A lone lysine stands among the prolines of the N-terminal loop of the bacterial reactive intermediate/imine deaminase, the target of this antibody Fv design. Structures and effects on binding were all obtained by computation, and none was measured in an experiment.

Target sequence: MTPPKIILVPDLPTANPTYNHAVRLGDTIYVSGQIGIDPTTGELVSGGQIAEYQQALRNLETILQAAGSSLQRVVKTTIYMTDVSQLPALNRIYAGFFPLAPPAKTGVEVSRLAVGAKIEIEAIAAAGE

Starting design: VH: EVQLVESGGGLVQPKGSLKLSCAASGFSLKAWEMNWVRQAPGKGLEWVARIYAKSFGYVTYYADSVKDRFTISRDDSQSMLYLQMNNLKTEDTAMYYCVRGEFLYWGQGTSVTVSS VL: DIQMTQSPASLSASVGETVTITCRASGNINNNLAWFQQKQGKSPQLLVYNAETLADGVPSRFSGSGSGTQYSLKINSLQPEDFGSYYCQHISISSTTFGGGTKLEIK

Here is the predicted structure of the unmutated complex.
């Protein structure tokens, strides 16, 4: 039985040590939900849900790279948004990060997210290139 | 450029006290957990203490060898990390390093000698 | 807490040789292991994290491997600048543990 492997990410702080940015089990990487925190400031980016989504997707890419994977290896995303009326703009941003073979996707509107975030994305990816 | 600069080391007598400082620049200290690591002359690395960011309540942890004698603290507004060392022993003689939480960035260290 | 046992404590090798340093954990650490190089008079530098991922700027002659409780750092084609001390490390929420170190001397 292959044990799970913790993925440390040197470019992202461990702001909450009760979970990891990612865990690998065999050939599968599970990525914790990402919000629009700028890793250099430690604050949510300004610009609302749209700007936060761009930053969360960049944070997701950073984690996948530290895990030896890539956005092209993502098989599933789940997006938690606070304003579904912005979905067309959010879809355009998403398409820029997943332009070729986009993963399976769930999008849902939620009442609130931690830290006052307006959007959060989690992902499941295949390991490797 | 991420930089960590320690200061406050020196010669101190046993049972004395000393406060080390670490000036952080090139990144937002408030986002990061921070550590102190020490190395006695000719010896290996020993972790001393960690302090988490405000988002985890500034929780602190210590190595057993320094627990109840040392206090790690931070001032995020001044981008400073501290180590208050009380009741010093000769075994505390070491180079003390300020280290960011992922252990990628280390300061150059400040030397502490505990001797009569 | 997890204990880290590093071996050998010292090692002599010639330029061009391949050397391996090992680290054993007292319990399963799920590849949460790093390797550091420290040259004399300098601060430690991260070489490998997540057991097998090279830090930026580290030459490809370095590699990490292992799982569970047993881990290794391998240096292929040893160069003169590789002389120094090497440490493994495990991080938990409440502590950090270093191995005892390996002093690598060039013959």
């Amino acid at each position: 039985m292959t044990p799970p492997k913790i993925i440390l990410v040197p470019d992202l702080p461990t702001a909450n040590p009760t979970y990891n940015h990612a865990v690998r089990l065999g050939d599968t990487i599970y990525v914790s939900g990402q919000i629009g925190i700028d890793p250099t400031t430690g604050e949510l980016v300004s610009g609302g849900q749209i700007a936060e989504y761009q930053q969360a997707l960049r944070n997701l890419e950073t984690i996948l790279q530290a895990a030896g994977s890539s956005l092209q290896r993502v098989v599933k995303t789940t997006i938690y948004m606070t304003d579904v009326s912005q979905l067309p703009a959010l879809n355009r941003i998403y398409a820029g990060f997943f332009p070729l073979a986009p993963p399976a996707k769930t999008g849902v509107e939620v009442s609130r997210l931690a830290v006052g975030a307006k959007i959060e994305i989690e992902a499941i990816a295949a390991a490797g290139e | 450029e991420v930089q960590l600069v320690e200061s406050g080391g020196g010669l101190v007598q046993p049972k004395g006290s000393l406060k080390l400082s670490c000036a952080a620049s090139g990144f937002s200290l408030k986002a990061w957990e921070m550590n102190w690591v020490r190395q006695a002359p000719g010896k290996g690395l020993e972790w001393v203490a960690r302090i988490y960011a405000k988002s985890f309540g500034y929780v602190t942890y210590y190595a057993d060898s320094v627990k109840d004698r040392f206090t790690i603290s931070r001032d995020d507004s001044q981008s400073m990390l501290y180590l208050q060392m009380n009741n010093l022993k000769t075994e505390d003689t070491a180079m003390y390093y300020c280290v960011r939480g992922e252990f990628l960035y280390w300061g150059q260290g400040t030397s502490v000698t505990v001797s009569s | 807490d997890i204990q880290m046992t590093q071996s050998p404590a010292s090692l002599s090798a010639s330029v061009g040789e391949t050397v391996t340093i090992t680290c054993r954990a007292s319990g399963n650490i799920n590849n949460n292991l790093a390797w550091f190089q420290q040259k004399q008079g300098k601060s430690p530098q991260l070489l490998v994290y997540n057991a097998e991922t090279l830090a930026d700027g580290v030459p490809s002659r370095f590699s990490g491997s292992g799982s569970g409780t047993q881990y290794s750092l391998k240096i292929n084609s040893l160069q003169p600048e590789d002389f120094g001390s090497y440490y493994c490390q495990h991080i938990s929420i409440s502590s950090t543990t270093f191995g005892g170190g390996t002093k690598l001397e060039i013959k």

Binder residues carry the label HC (heavy chain) or LC (light chain), and unlabelled residues belong to the target. Numbering is sequential along each chain. In the starting model, the HC lay against Pro10 to Thr18 and a second loop spanning Thr40 to Glu43, while the LC covered Pro4 to Pro10 and reached Pro17. Each trial was built on and compared with the best design so far, called the template.

Trial 1 combined HC F27L/Y52R with LC Y49E/N50H. In the starting design, HC Phe27 grazed Thr40, HC Tyr52 rested on Pro17 and the framework residue LC Tyr49 rested on Pro10. LC Asn50 lay against Ile7 and Leu8 and hydrogen-bonded to the Leu8 backbone. Predicted binding deteriorated sharply versus the template. The variant could not be placed reliably on the target, so its contacts were unknown. Aromatic rings stack well on proline, and exchanging both tyrosines for charged residues may have removed that support.

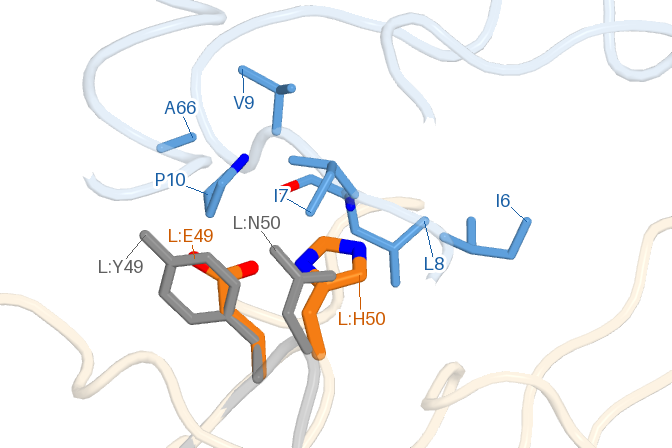
LC N50H and Y49E near target Ile7, Leu8 and Pro10, with the variant laid onto the template's pose; old side chains are gray, new ones orange and target residues blue. Here and below, any dashes link polar atoms that lie close in one sampled model; the text follows the consensus of the predictions, so the two can differ.

Trial 2 paired HC S28G with LC Y49M. HC Ser28, in CDR-H1, touched Thr41 and hydrogen-bonded to the backbones of Thr40 and Thr41, while LC Tyr49 covered Pro10. When binding to the target was modelled, the result was a loss relative to the template. Again no dependable pose emerged. A flexible methionine may have been a poor substitute for a flat ring against proline, although the two edits were not separated.

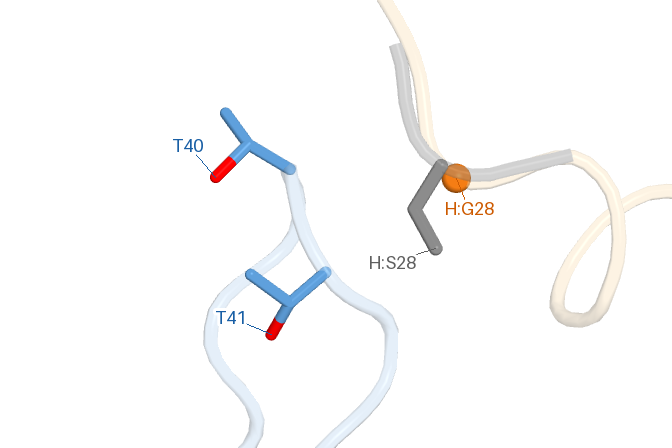
HC S28G beside target Thr40 and Thr41.

Trial 3 tested HC S28L/E33T, removing the serine that bonded to the Thr40 loop and a CDR-H1 glutamate that bonded to both the side chain and backbone of Thr14. It seemed from the predictions that the variant bound about as strongly as the template. HC Leu28 lay against Thr41 and Glu43, and HC Thr33 only brushed Thr14 and Ala15. Elsewhere, HC Leu104 met Pro10 and LC Asp56 came close to the like-charged Asp11. New packing may have offset the lost hydrogen bonds, and the template was retained.

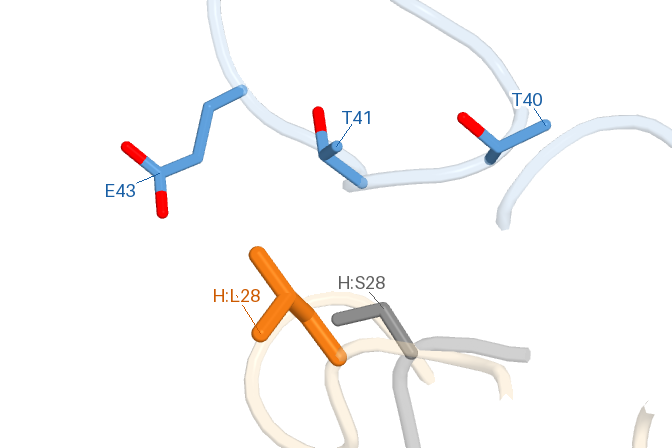
HC S28L with target Thr40, Thr41 and Glu43.

Trial 4 altered the same residues, HC Ser28 at Thr40 and Thr41 and HC Glu33 at Thr14, with HC S28G/E33Q. Predicted binding went up, and the variant became the template. HC Gly28 kept the backbone-to-backbone bond with Thr40, which needs no side chain, and HC Gln33 still touched Thr14 without the former hydrogen bonds. HC Ala31 gained contact with Pro13 and Gly42 and a backbone bond with Ala15, although LC Asn50 no longer packed against Leu8. A flexible glycine and a neutral amide, cheaper to bury than a carboxylate, may have let CDR-H1 settle closer. The result also cast suspicion on LC Y49M in trial 2.

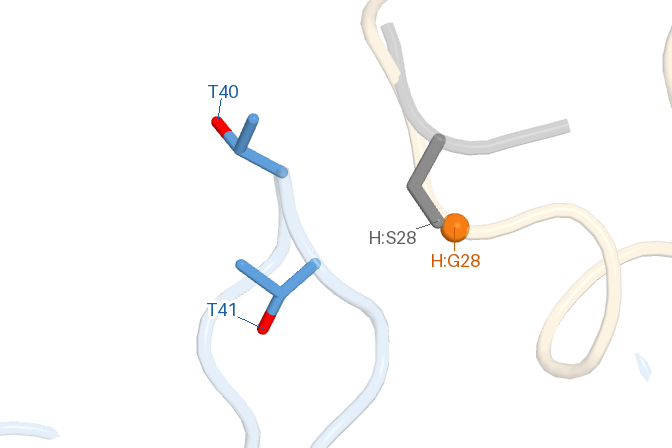
HC S28G next to target Thr40 and Thr41.

Trial 5 introduced HC A31S/W32F/F56N and LC I93R. HC Ala31 sat against Pro13 and Gly42 and bonded to Ala15, and HC Trp32 spanned Asp11, Leu12 and Pro13. HC Phe56 in CDR-H2 covered Pro17 and Thr18, with LC Ile93 in CDR-L3 also on Pro17. The variant was predicted to be a worse binder than the template. HC Ser31 bonded to the Thr14 backbone instead of Ala15, HC Phe32 fell short of Asp11, HC Asn56 lost Thr18 and LC Arg93 scarcely reached Pro17. HC Tyr52 also left Pro17, and the salt bridge from HC Arg100 to Asp11 disappeared. Thinner nonpolar cover around Pro17 was one plausible cause.

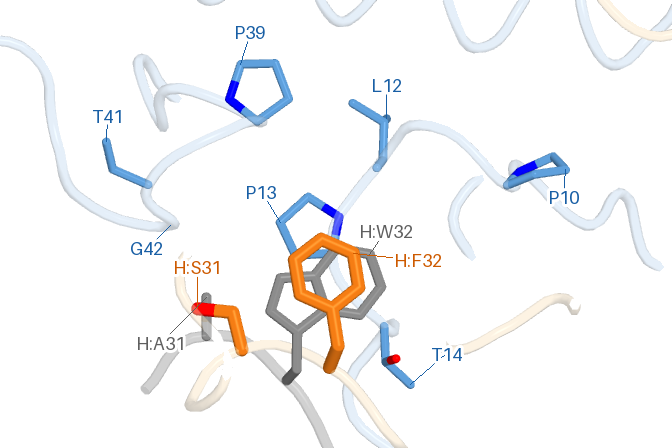
HC W32F and A31S among target Leu12, Pro13, Thr14 and Gly42.

Trial 6 combined HC F27L/F56L with LC N30I/I93V. HC Phe27 was marginal at Thr40, HC Phe56 and LC Ile93 flanked Pro17, and LC Asn30 in CDR-L1 shared a backbone bond with Ile6. Computed binding deteriorated greatly versus the template, and no trustworthy complex was obtained. All the new residues were hydrophobic, which suggested that nonpolar character alone was insufficient and that size and shape mattered too.

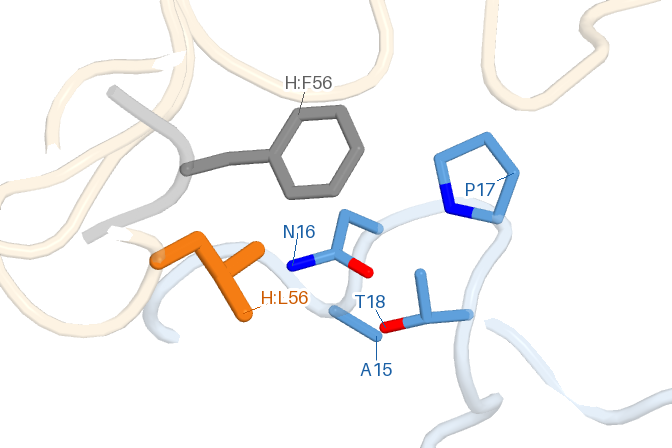
HC F56L near target Asn16, Pro17 and Thr18.

Trial 7 comprised HC F56W/R100Y and LC N32V/Y49R. The original residues held Pro17 and Thr18 (HC Phe56), paired with Asp11 (HC Arg100), and touched Ile6 (LC Asn32) and Pro10 (LC Tyr49). Modelling of binding to the target gave a large loss relative to the template. The pose was too uncertain to show a cause. The edits removed a salt bridge and the ring over Pro10, and the bulkier tryptophan may have fitted poorly.

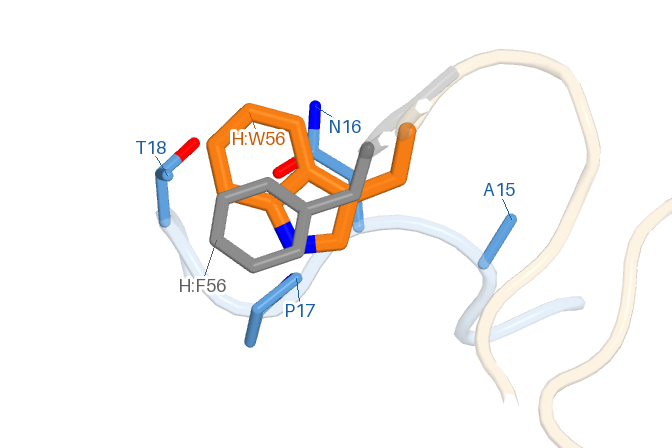
HC F56W near target Pro17 and Thr18, with the variant laid onto the template's pose.

Trial 8 applied HC G26Q/W32V to CDR-H1, where HC Gly26 skimmed Thr40 and HC Trp32 stretched from Asp11 to Pro13. The variant appeared in the predictions to bind far less strongly than the template. HC Gln26 remained peripheral, and HC Val32 reached only Pro13. HC Glu102 gained a hydrogen bond to Thr14, but HC Gly28 lost its bond to Thr40, HC Ala31 left Pro13 and HC Gln33 left Thr14. The broad indole had probably both covered the target and braced the neighbouring CDR-H1 residues.

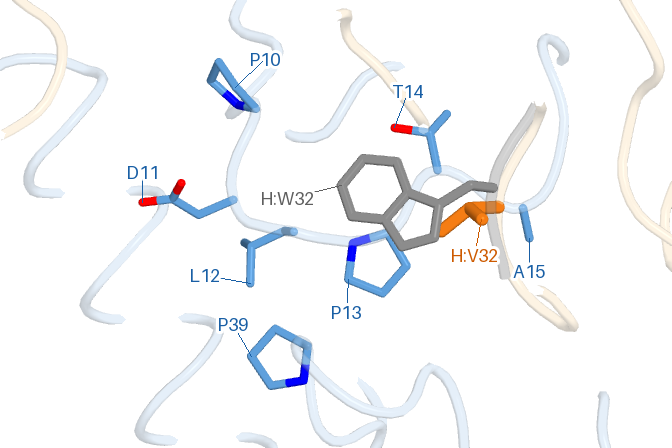
HC W32V facing target Asp11, Leu12 and Pro13.

Trial 9 tested HC K30S/F56N. HC Lys30 formed a salt bridge with Glu43, and HC Phe56 lay over Pro17 and Thr18. Expected binding went down steeply, and the variant had no well-defined position on the target. Short polar side chains could presumably replace neither the charge pair nor the aromatic cover, but their shares of the loss were unresolved.

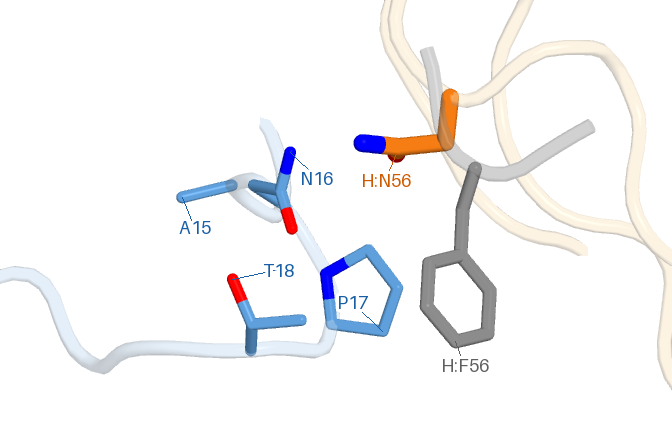
HC F56N beside target Asn16, Pro17 and Thr18.

Trial 10 joined HC S55N/Y105A to LC N50D/E52L. HC Ser55 was in light contact with Ala15 and Asn16, as was HC Tyr105 with Asp11. In CDR-L2, LC Asn50 touched Ile7 and bonded to the Leu8 backbone, and LC Glu52 paired with Lys5. Against this target, the variant was computed to be a poorer binder than the template. HC Asn55 sat more firmly on Ala15 and Asn16, but HC Ala105 and LC Leu52 made no lasting contact, and LC Asp50 shifted to Ile6. HC Arg100 traded its Asp11 salt bridge for a bond to the Pro10 backbone. The missing charge pair at Lys5 and the shift along the loop probably outweighed the added packing.

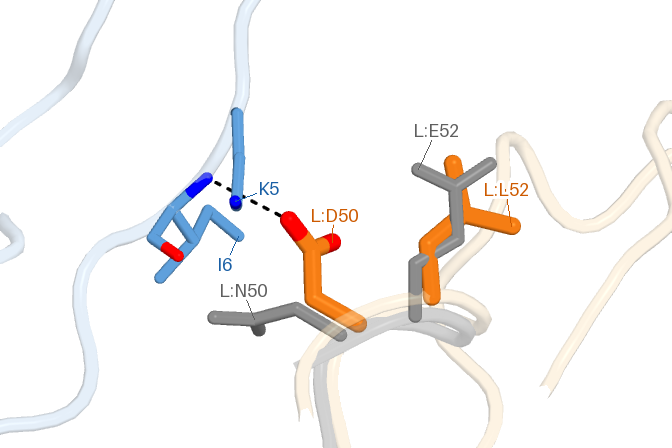
LC N50D and E52L with target Lys5 and Ile6, the earlier binder being laid onto the new pose.

Trial 11 made HC A31S/Q33I, where the alanine touched Pro13 and Gly42 and bonded to Ala15, and the glutamine touched Thr14. Predicted binding deteriorated versus the template. HC Ser31 kept its packing but bonded to the Gly42 backbone in place of Ala15. HC Ile33 reached Thr14 and Ala15, and HC Ala53 gained a backbone bond with Ala15, while HC Glu102 lost Thr14. These exchanges did not clearly explain the decline.

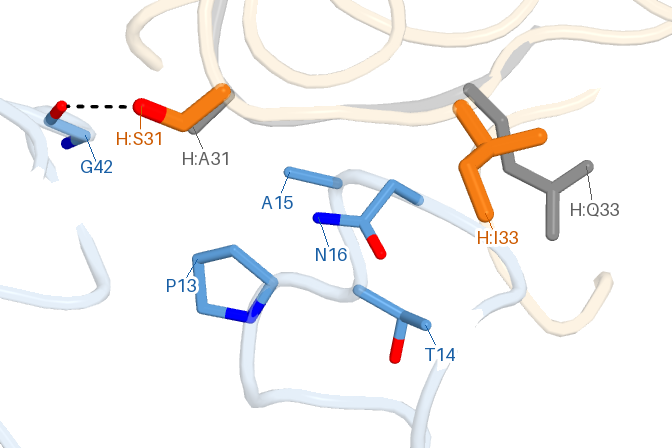
HC A31S and Q33I with target Pro13, Thr14, Ala15 and Gly42.

Trial 12 introduced LC N31E/T53R. LC Asn31 in CDR-L1 lay against Lys5, and LC Thr53 in CDR-L2 only grazed the helix residue Ala66. Binding to the target was modelled as a gain over the template, and both edits were carried forward. LC Glu31 added a salt bridge to Lys5, while LC Arg53 extended over Gly68 to pair with the C-terminal Glu129. LC Asn30 moved its hydrogen bonding from Ile6 to the backbones of Pro3 and Pro4. The new complementary charges probably drove the gain, which came despite loss of the bridge between HC Arg100 and Asp11.

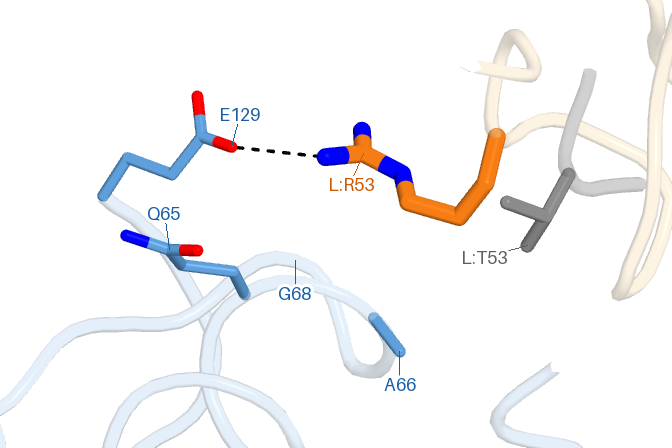
LC T53R with target Gln65, Ala66, Gly68 and Glu129.

Trial 13 combined HC A53V with LC E31N/R53I/I93Y. HC Ala53 touched Ala15 and shared a backbone bond with it, LC Glu31 and LC Arg53 paired with Lys5 and Glu129, and LC Ile93 met Pro17. The predictions indicated that the variant bound less strongly than the template. HC Val53 kept contact without the bond, LC Asn31 merely touched Lys5, LC Ile53 reached only Ala66 and LC Tyr93 stayed on Pro17. The loss of both salt bridges fitted the interpretation of trial 12, although backbone bonds were lost as well.

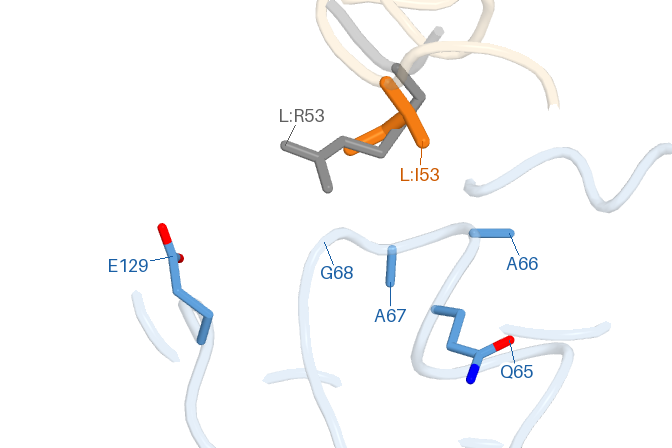
LC R53I near target Ala66, Gly68 and Glu129.

Trial 14 comprised HC A53T/E102L and LC N32T/I93P. HC Ala53 bonded to Ala15, and HC Glu102 in CDR-H3 lay against Leu8, Pro10 and Thr14, hydrogen-bonding to the last. LC Asn32 brushed Leu8, and LC Ile93 touched Pro17. Computed binding went up, making this variant the template. HC Leu102 lay along Leu8, Val9 and Pro10, LC Pro93 kept the Pro17 contact and LC Thr32 just reached Ile6. HC Thr53 had no persistent contact, and HC Ala31 also lost its bond to Ala15. Replacing a carboxylate with leucine against a hydrophobic stretch was the likeliest benefit, though no variant isolated it.

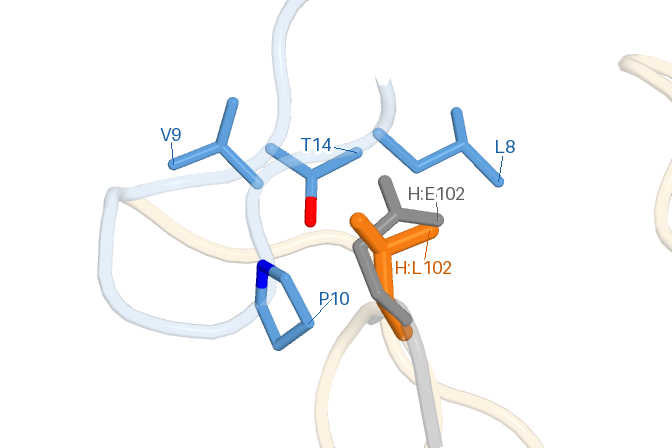
HC E102L with target Leu8, Val9, Pro10 and Thr14.

Trial 15 tested HC Q33Y/L104Y, at the glutamine on Thr14 and a CDR-H3 leucine on Pro10. The variant was expected to be a worse binder than the template. Each tyrosine kept the same partner, while LC Leu46 lost Pro10 and LC Asn30 lost Lys5. The larger rings may have displaced the LC without reaching any new residue.

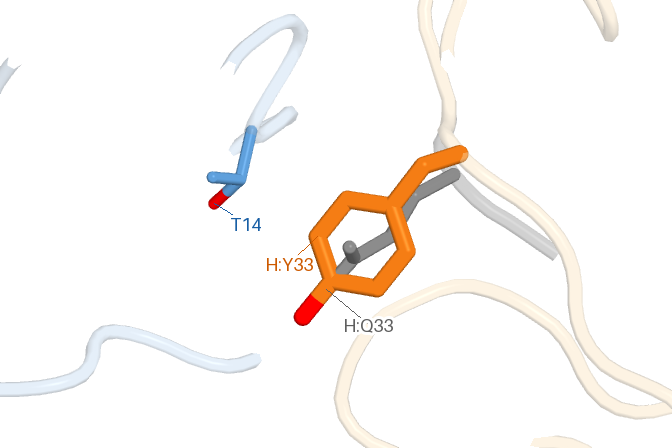
HC Q33Y against target Thr14.

The best design was that of trial 14, which carried HC S28G/E33Q/A53T/E102L and LC N31E/N32T/T53R/I93P. It was predicted to bind far better than the starting design, with a confidently modelled interface.

Final design: VH: EVQLVESGGGLVQPKGSLKLSCAASGFGLKAWQMNWVRQAPGKGLEWVARIYTKSFGYVTYYADSVKDRFTISRDDSQSMLYLQMNNLKTEDTAMYYCVRGLFLYWGQGTSVTVSS VL: DIQMTQSPASLSASVGETVTITCRASGNINETLAWFQQKQGKSPQLLVYNAERLADGVPSRFSGSGSGTQYSLKINSLQPEDFGSYYCQHISPSSTTFGGGTKLEIK

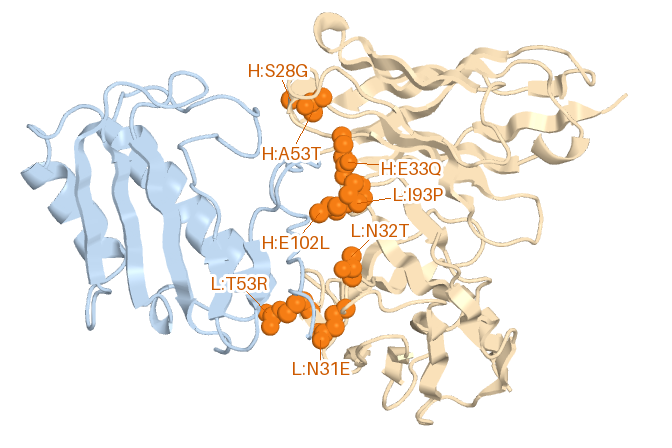
The whole final complex, with the target in pale blue, the binder in pale orange and side chains that differ from the start as orange spheres.

Overall, the predictions favored nonpolar cover along the target's proline-rich loop and matched charges around it, although edits were always tested in groups. Leu8 to Pro10 suited leucines at HC 102 and HC 104 together with the ring of LC Tyr49. Leu12 and Pro13 suited the large HC Trp32, with the small HC Ala31 beside it, and Pro17 suited HC Tyr52, HC Phe56 and the compact LC Pro93. The favored charge pairs were LC Glu31 with Lys5, LC Arg53 with Glu129 and HC Lys30 with Glu43. HC Gly28, LC Asn30 and LC Asn50 supplied hydrogen bonds to exposed backbone, and the neutral HC Gln33 sat on Thr14. The predictions argued against shrinking HC Trp32, replacing HC Phe56 or LC Tyr49, removing those charge pairs, and placing isoleucine or tyrosine at HC 33 or tyrosine at HC 104. LC Asp56 remained close to Asp11, a possible repulsion that no edit tested.